The target was the ribonuclease P protein component.

Target sequence: MLAKKFRLTGGKDFKNVEVNGKTFQSANFGIAYLDKKDVGPPRFAFVVSTKISKEAVDRNTIKRHISETVRLMVNEVKEGYDVVFLAKPSIMRCPADEIAREVRIAVRASGITK

Starting antibody Fv, with heavy (HC) and light (LC) chains each numbered sequentially: VH: DVQLQESGPSLVKPSQTLSLTCSVTGDEFILGEGSWIRKFPGNRLEYMGYVFEGFKPQYNPSLKSRISITRDTSKNQYYLDLNSVTTEDTATYYCANTAEKYWGQGTLVTVSA VL: DIVLTQSPATLSVTPGNSVSLSCRASQSVGELLHWYQQKSHESPRLLIKFVDLLASGIPSRFSGSGSGTDFTLSINSVETEDFGMYFCQQMMNNERTFGGGTKLEIK

A model of the two together, with the target as the first chain:
Amino acid sequence: MLAKKFRLTGGKDFKNVEVNGKTFQSANFGIAYLDKKDVGPPRFAFVVSTKISKEAVDRNTIKRHISETVRLMVNEVKEGYDVVFLAKPSIMRCPADEIAREVRIAVRASGITK
Amino acid sequence: DVQLQESGPSLVKPSQTLSLTCSVTGDEFILGEGSWIRKFPGNRLEYMGYVFEGFKPQYNPSLKSRISITRDTSKNQYYLDLNSVTTEDTATYYCANTAEKYWGQGTLVTVSA
Amino acid sequence: DIVLTQSPATLSVTPGNSVSLSCRASQSVGELLHWYQQKSHESPRLLIKFVDLLASGIPSRFSGSGSGTDFTLSINSVETEDFGMYFCQQMMNNERTFGGGTKLEIK
Repeated sequence: MLAKKFRLTGGKDFKNVEVNGKTFQSANFGIAYLDKKDVGPPRFAFVVSTKISKEAVDRNTIKRHISETVRLMVNEVKEGYDVVFLAKPSIMRCPADEIAREVRIAVRASGITK
Repeated sequence: DVQLQESGPSLVKPSQTLSLTCSVTGDEFILGEGSWIRKFPGNRLEYMGYVFEGFKPQYNPSLKSRISITRDTSKNQYYLDLNSVTTEDTATYYCANTAEKYWGQGTLVTVSA
Repeated sequence: DIVLTQSPATLSVTPGNSVSLSCRASQSVGELLHWYQQKSHESPRLLIKFVDLLASGIPSRFSGSGSGTDFTLSINSVETEDFGMYFCQQMMNNERTFGGGTKLEIK
């Protein structure tokens, strides 16, 4: 479970990433990220819409796979970033180990790691 | 599976705007992303840009002053507008999504006086 | 900007033989490299994701390797359906560029 200090919450902060952030496209998800230029810990949100699955169990399972990978690498992420993961429909057919690998690659390739 | 289909003119005159539509259909219709790629005579591929969800579009810097990529989720369509075309914009234009896993069949656009 | 250089430009091979196609990046792209195949009059088809992960439905005779700046697509026992163009694509730092392609043709 990702610690509370690393959770991006609040509609204004989410909107700020949407309006001002950059994006990186991967096969099973996209990442949106914004450098707030502060010294706070990086913060993460994991979005799996009902368009991906109507079943909450499926959506929560996907969120957990992404967030557990982020938890294991969170110390590699630069301070001051707000980061949003947005799942794509193809993630429903993706094995958990492939999701984890894709998350690690995409985070490092986005240029947000130390 | 997802199907993509390009549509638009096959002939455009220099200095005009090239406008293309990508229509997306299929059992696992994917909303929220769309990209445009073109292939020049001589087999060179060029990534043109993409749109993703409500975020601002991202464009190839070489095209940034001339290109617009938009989408209409109610119609399941993505659009390409390329302004001020020249004969060097003659190419086969493809739409694609899901990080270029799904491609349309391509449409040849010739720019000629 | 990152330039991808593919070599050779053309590779002639007898079906049944194995080949390797090279893609070299002007600076490191990490693991953000894909391979596409495009046969005559067809759209590109994704073959390999992230250097070495076969895309769905791609035969196991295709494989990828490499890291950083040097990447290889290998085809074991080339079949007649494999002739066509092969492109590498990189996505480092959200830049997307293609290599110039290698044409695989029958010898």

All structures and binding effects described here were computed, and none was measured in the laboratory.

## Design 1: HC E28D

HC E28, in CDR-H1, formed a salt bridge with target R93. With aspartate there, the complex was predicted to hold about as tightly as the starting one. The bridge survived, suggesting that either acid could reach the arginine. The change was not kept.

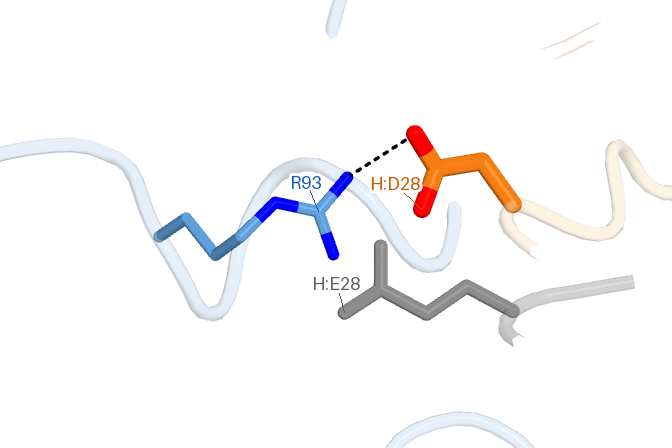
HC E28D beside target R93, with the old side chain in gray, the new one in orange and the target in blue. Here and below, any dashes link polar atoms that lie close in one sampled model; the text follows the consensus of the predictions, so the two can differ.

## Design 2: HC F55D

HC F55, in CDR-H2, lay against target E18, T23, A32 and L86. With F55D, the binder was expected to bind far less avidly than the start. The variant could not be placed reliably on the target. A carboxylate probably suited neither the nonpolar A32 and L86 nor the acidic E18, and phenylalanine stayed.

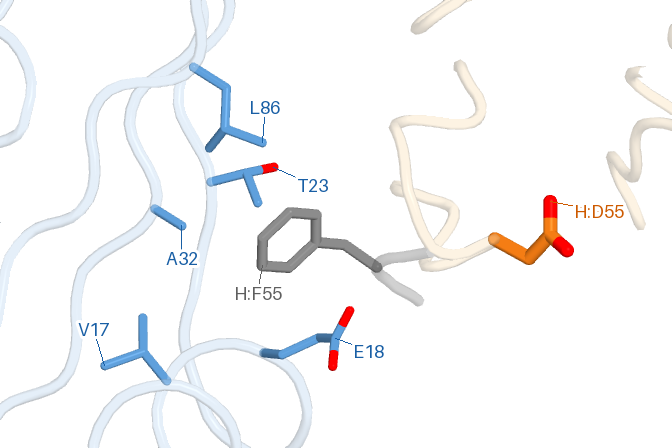
HC F55D laid onto the earlier pose, with target V17, E18, T23, A32 and L86.

## Design 3: LC R96L

LC R96, in CDR-L3, donated a hydrogen bond to the backbone of target Q25. The leucine variant's modelled engagement remained about steady. Leucine made no lasting contact, so the bond apparently contributed little on balance. The starting design remained the best so far.

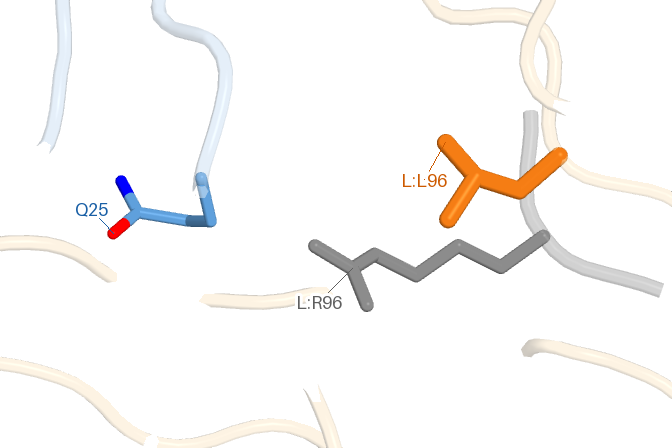
LC R96L beside target Q25.

## Design 4: HC F55G

HC F55G removed the ring that touched target E18, T23, A32 and L86. The predicted consequence was a large loss of binding, and again no dependable pose emerged. Glycine adds no charge, so losing the ring seemed damaging in itself, perhaps compounded by a looser loop. The change was dropped.

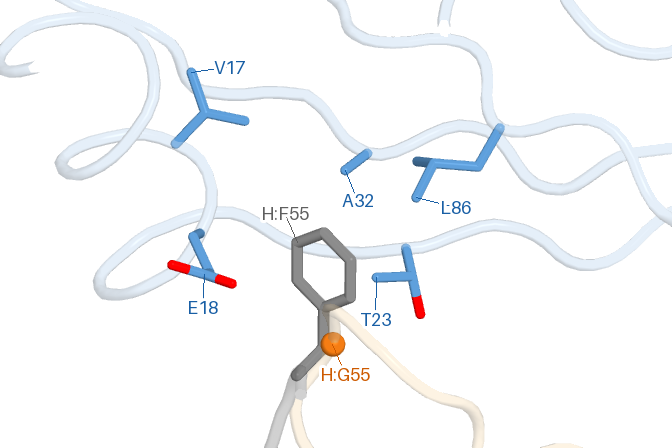
HC F55G laid onto the earlier pose, with target V17, E18, T23, A32 and L86.

## Design 5: HC G54N

HC G54, in CDR-H2, had no persistent contact with the target. With asparagine there, computed affinity improved over the start. HC N54 rested against target E18, plausibly filling space that glycine left empty. The gain came although HC Q58 lost its hydrogen bond to the target T23 backbone and HC K101 approached the similarly charged target R93. This became the best design so far.

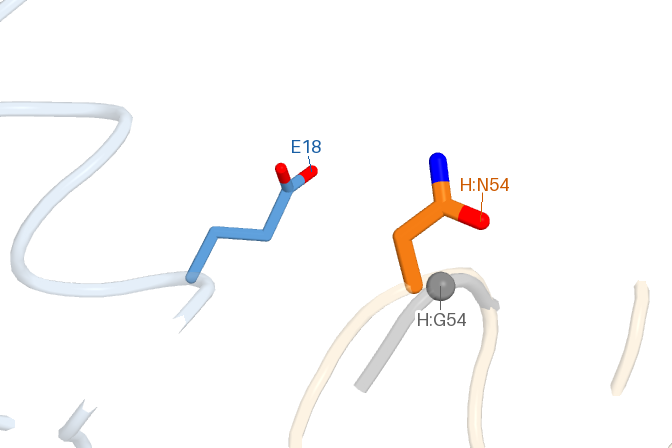
HC G54N beside target E18.

## Design 6: LC L32M/F50S/N94M

In CDR-L1, LC L32 touched target I105 and A109. In CDR-L2, LC F50 lay against target E102 and I105 and made a backbone hydrogen bond to R101. In CDR-L3, LC N94 bonded to the target T23 backbone and touched F24. Changing all three seemed to hurt predicted binding relative to the best design so far.

LC M32 added contact with target F24, but LC S50 kept only the backbone bond and LC M94 had no stable partner. Other contacts with target F24, Q25 and A27 disappeared too. Losing the ring or the amide could explain the decline, though their effects were not separated. None was kept.

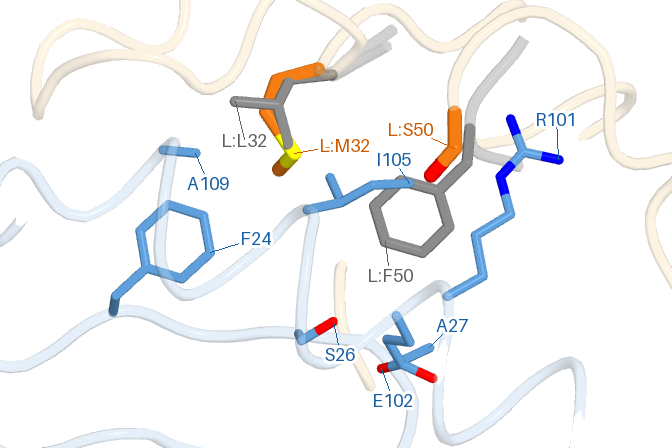
LC L32M/F50S with target F24, R101, E102, I105 and A109.

## Design 7: HC F52W

HC F52, in CDR-H2, sat against target Q25, G30, L86 and K88. The tryptophan variant was predicted to form a tighter complex than the best design so far. The indole gave up target K88 but added T23 and I31, probably covering the strands more fully. Nearby contacts shifted, with HC L31 gaining target I52 and HC Y50 losing its bond to the target T23 backbone. F52W was carried forward with G54N.

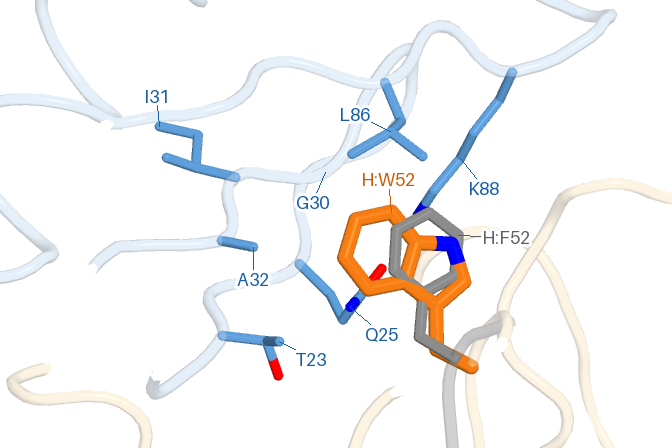
HC F52W with target T23, Q25, G30, I31, L86 and K88.

## Design 8: HC T98N

HC T98, in CDR-H3, only grazed target A27, K88 and S90. With T98N, the binder was expected to bind much as before. Asparagine also brushed target S26, but apparently remained too peripheral to matter. Hydrogen bonds gained elsewhere, to target T23 and A109, brought no clear benefit, and threonine stayed.

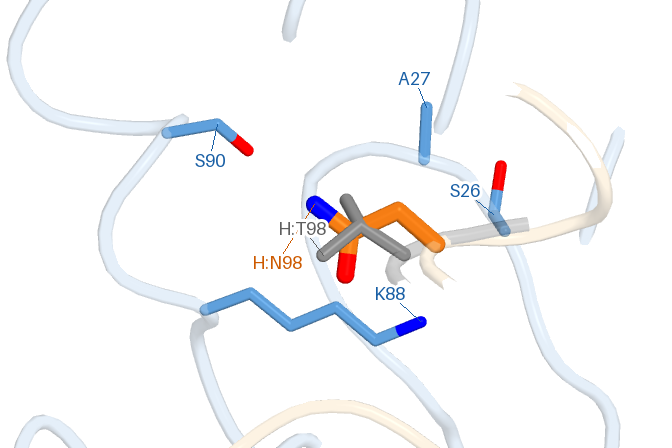
HC T98N with target S26, A27, K88 and S90.

## Design 9: HC E33Y/E53W and LC N94S

HC E33, in CDR-H1, touched target Q25 and paired with K88, while HC E53, in CDR-H2, touched target L86. LC N94 bonded to the target T23 backbone and leaned on F24. With all three changed, modelled engagement weakened against the best design so far.

HC Y33 kept target Q25 but lost the salt bridge, and LC S94 made no consistent contact. These losses may have outweighed a new hydrogen bond to target E18 from HC W53, which still touched L86. No single change could be blamed, and all were dropped.

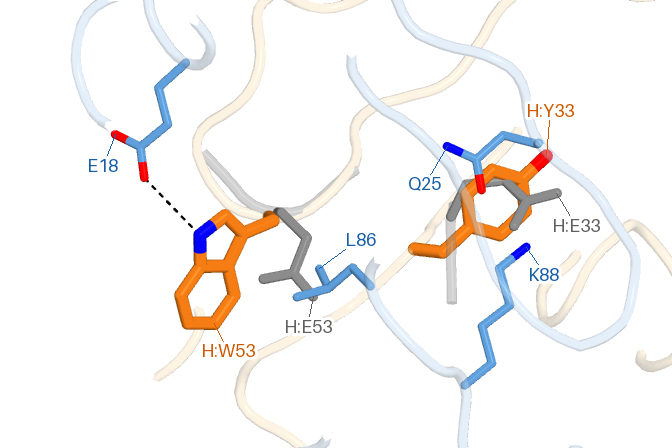
HC E33Y/E53W with target E18, Q25, L86 and K88.

## Design 10: HC F55I

HC F55I put a branched aliphatic side chain where the ring met target E18, T23, A32 and L86. The predicted result was a loss of binding. Isoleucine retained target E18 and T23 but missed A32 and L86, suggesting that hydrophobicity could not replace the ring's reach. The change was not kept.

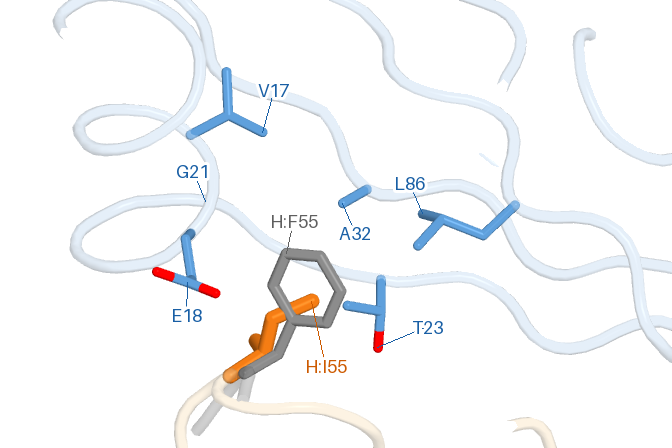
HC F55I with target V17, E18, G21, T23, A32 and L86.

## Design 11: HC F55L

Leucine next replaced HC F55 over the same target patch. Computed affinity fell far below that of the best design so far. Like isoleucine, it held only target E18 and T23. HC L31 also lost target I52, and HC E33 lost target Q25, which might explain the steeper fall, although other shifts looked favorable. Phenylalanine stayed.

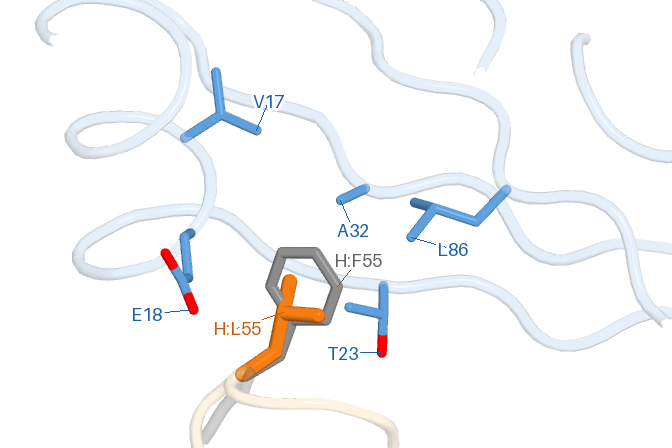
HC F55L with target V17, E18, T23, A32 and L86.

## Design 12: HC L31F/Q58N/T98N

HC L31, in CDR-H1, touched target S49, I52 and P89. HC Q58, in CDR-H2, hydrogen-bonded to target T23, and HC T98 skimmed target A27, K88 and S90. Together, the changes seemed to matter little for predicted binding.

HC F31 traded target P89 for K51, HC N58 lost the bonds to target T23, and HC N98 bonded to the target A27 backbone. With HC Y50 also engaging target T23 more fully, gains and losses may have cancelled. None was carried forward.

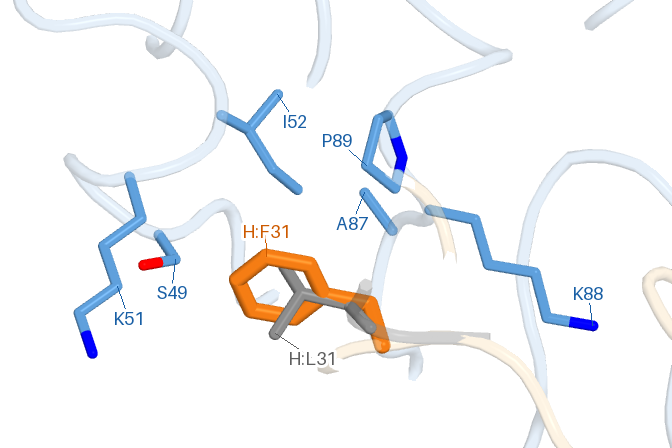
HC L31F with target S49, K51, I52 and P89.

## Design 13: LC M91Q

LC M91, in CDR-L3, made only glancing contact with target F24 and Q25. The glutamine variant was predicted to bind more tightly than the best design so far. LC Q91 settled against target F24 and hydrogen-bonded to the Q25 backbone, so an amide probably suited this strand better than a thioether. Framework residue LC K49 also gained salt bridges to target E98 and E102, while LC L32 and N94 lost some packing. The change was kept.

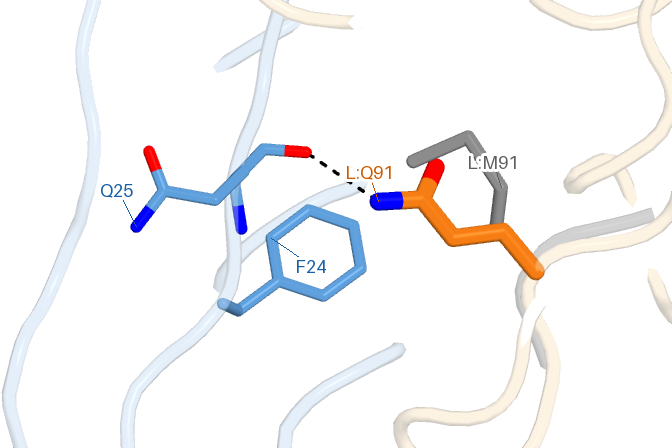
LC M91Q with target F24 and Q25.

## Design 14: LC D52S

LC D52, in CDR-L2, formed a salt bridge with target R101. With D52S, the binder was expected to hold the target about as avidly as before. Serine hydrogen-bonded to the same arginine, perhaps an adequate substitute. The bridge from HC E28 to target R93 also vanished without evident net cost. Aspartate stayed.

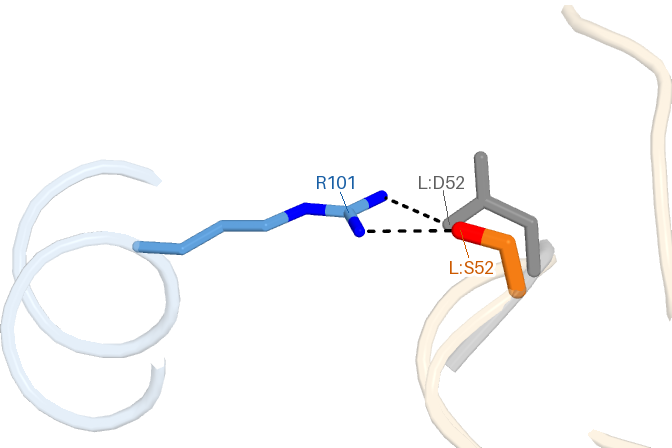
LC D52S beside target R101.

## Design 15: HC E33D/E53M and LC L53M

HC E33 touched target Q25 and bridged to K88, HC E53 touched target L86, and LC L53, in CDR-L2, lay against target E98 and R101. With the three changes, modelled engagement strengthened over the best design so far.

HC D33 preserved both interactions, HC M53 only brushed target L86, and LC M53 extended along the target helix to E102. HC T98 and A99 gained contacts across target Q25, S26 and A27. The shorter acid may have let CDR-H3 sit closer, but no change was tested alone. All three were kept.

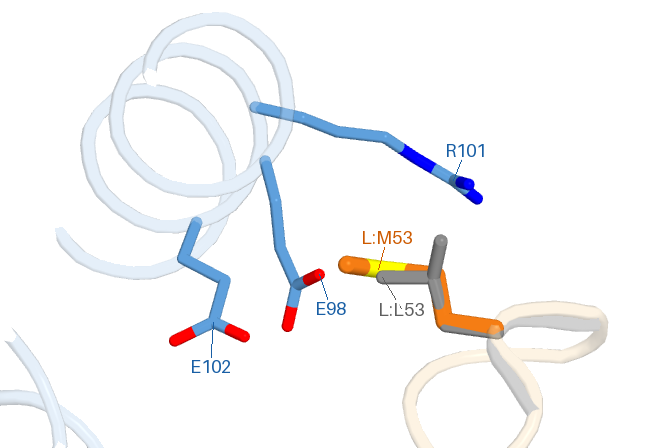
LC L53M with target E98, R101 and E102.

## Design 16: HC Y50T

HC Y50, in CDR-H2, hydrogen-bonded to the backbone and side chain of target T23 and touched Q25. Threonine made little difference to predicted complex formation. It lost both bonds and scarcely reached target Q25, so the contacts did not explain the tolerance. Tyrosine stayed.

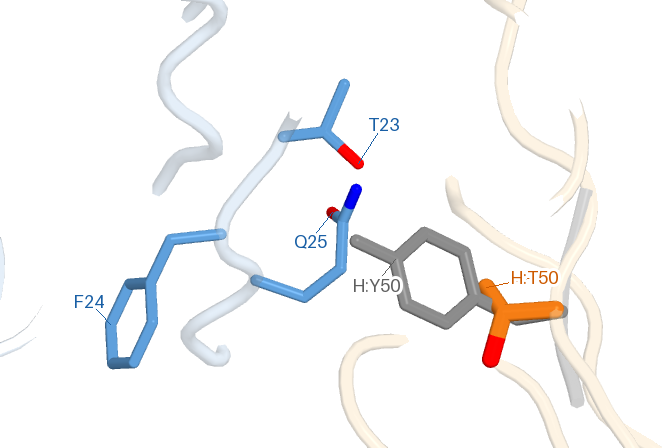
HC Y50T with target T23, F24 and Q25.

## The final design and what the target favored

Design 15 was the best overall, carrying HC E33D/F52W/E53M/G54N and LC L53M/M91Q. It was predicted to bind far better than the start, with a confidently modelled interface.

Final sequence: VH: DVQLQESGPSLVKPSQTLSLTCSVTGDEFILGDGSWIRKFPGNRLEYMGYVWMNFKPQYNPSLKSRISITRDTSKNQYYLDLNSVTTEDTATYYCANTAEKYWGQGTLVTVSA VL: DIVLTQSPATLSVTPGNSVSLSCRASQSVGELLHWYQQKSHESPRLLIKFVDMLASGIPSRFSGSGSGTDFTLSINSVETEDFGMYFCQQQMNNERTFGGGTKLEIK

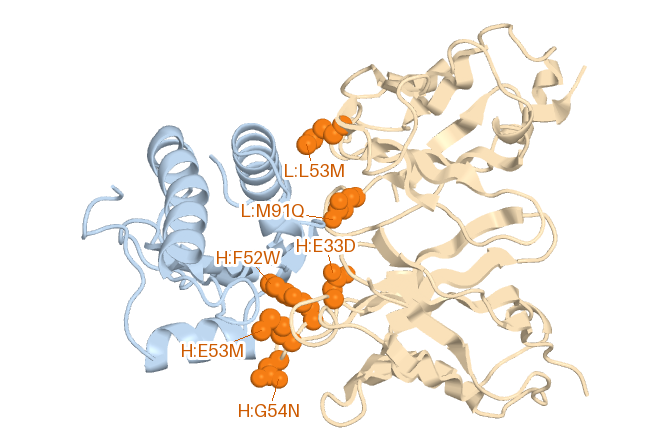
The final complex, with the target in pale blue, the binder in pale orange and side chains that differ from the start as orange spheres.

Above all, the predictions favored aromatic side chains over the target strands around T23, A32 and L86: tryptophan at HC 52 and phenylalanine at HC 55. They also favored amides at HC 54, against target E18, and LC 91, beside target F24 and the Q25 backbone. An acid at HC 33 facing target K88 and methionine at LC 53 along the target helix were supported only by combined changes.

The clearest thing to avoid was replacing HC F55, whether with an acid, glycine or a branched aliphatic residue. Designs that gave up LC F50, LC N94 or the acid at HC 33 also had weaker predicted binding, though those effects were not isolated. The changes tried at HC 28, 50 and 98 and LC 52 and 96 made little difference, so a modelled hydrogen bond or salt bridge did not by itself make a residue essential.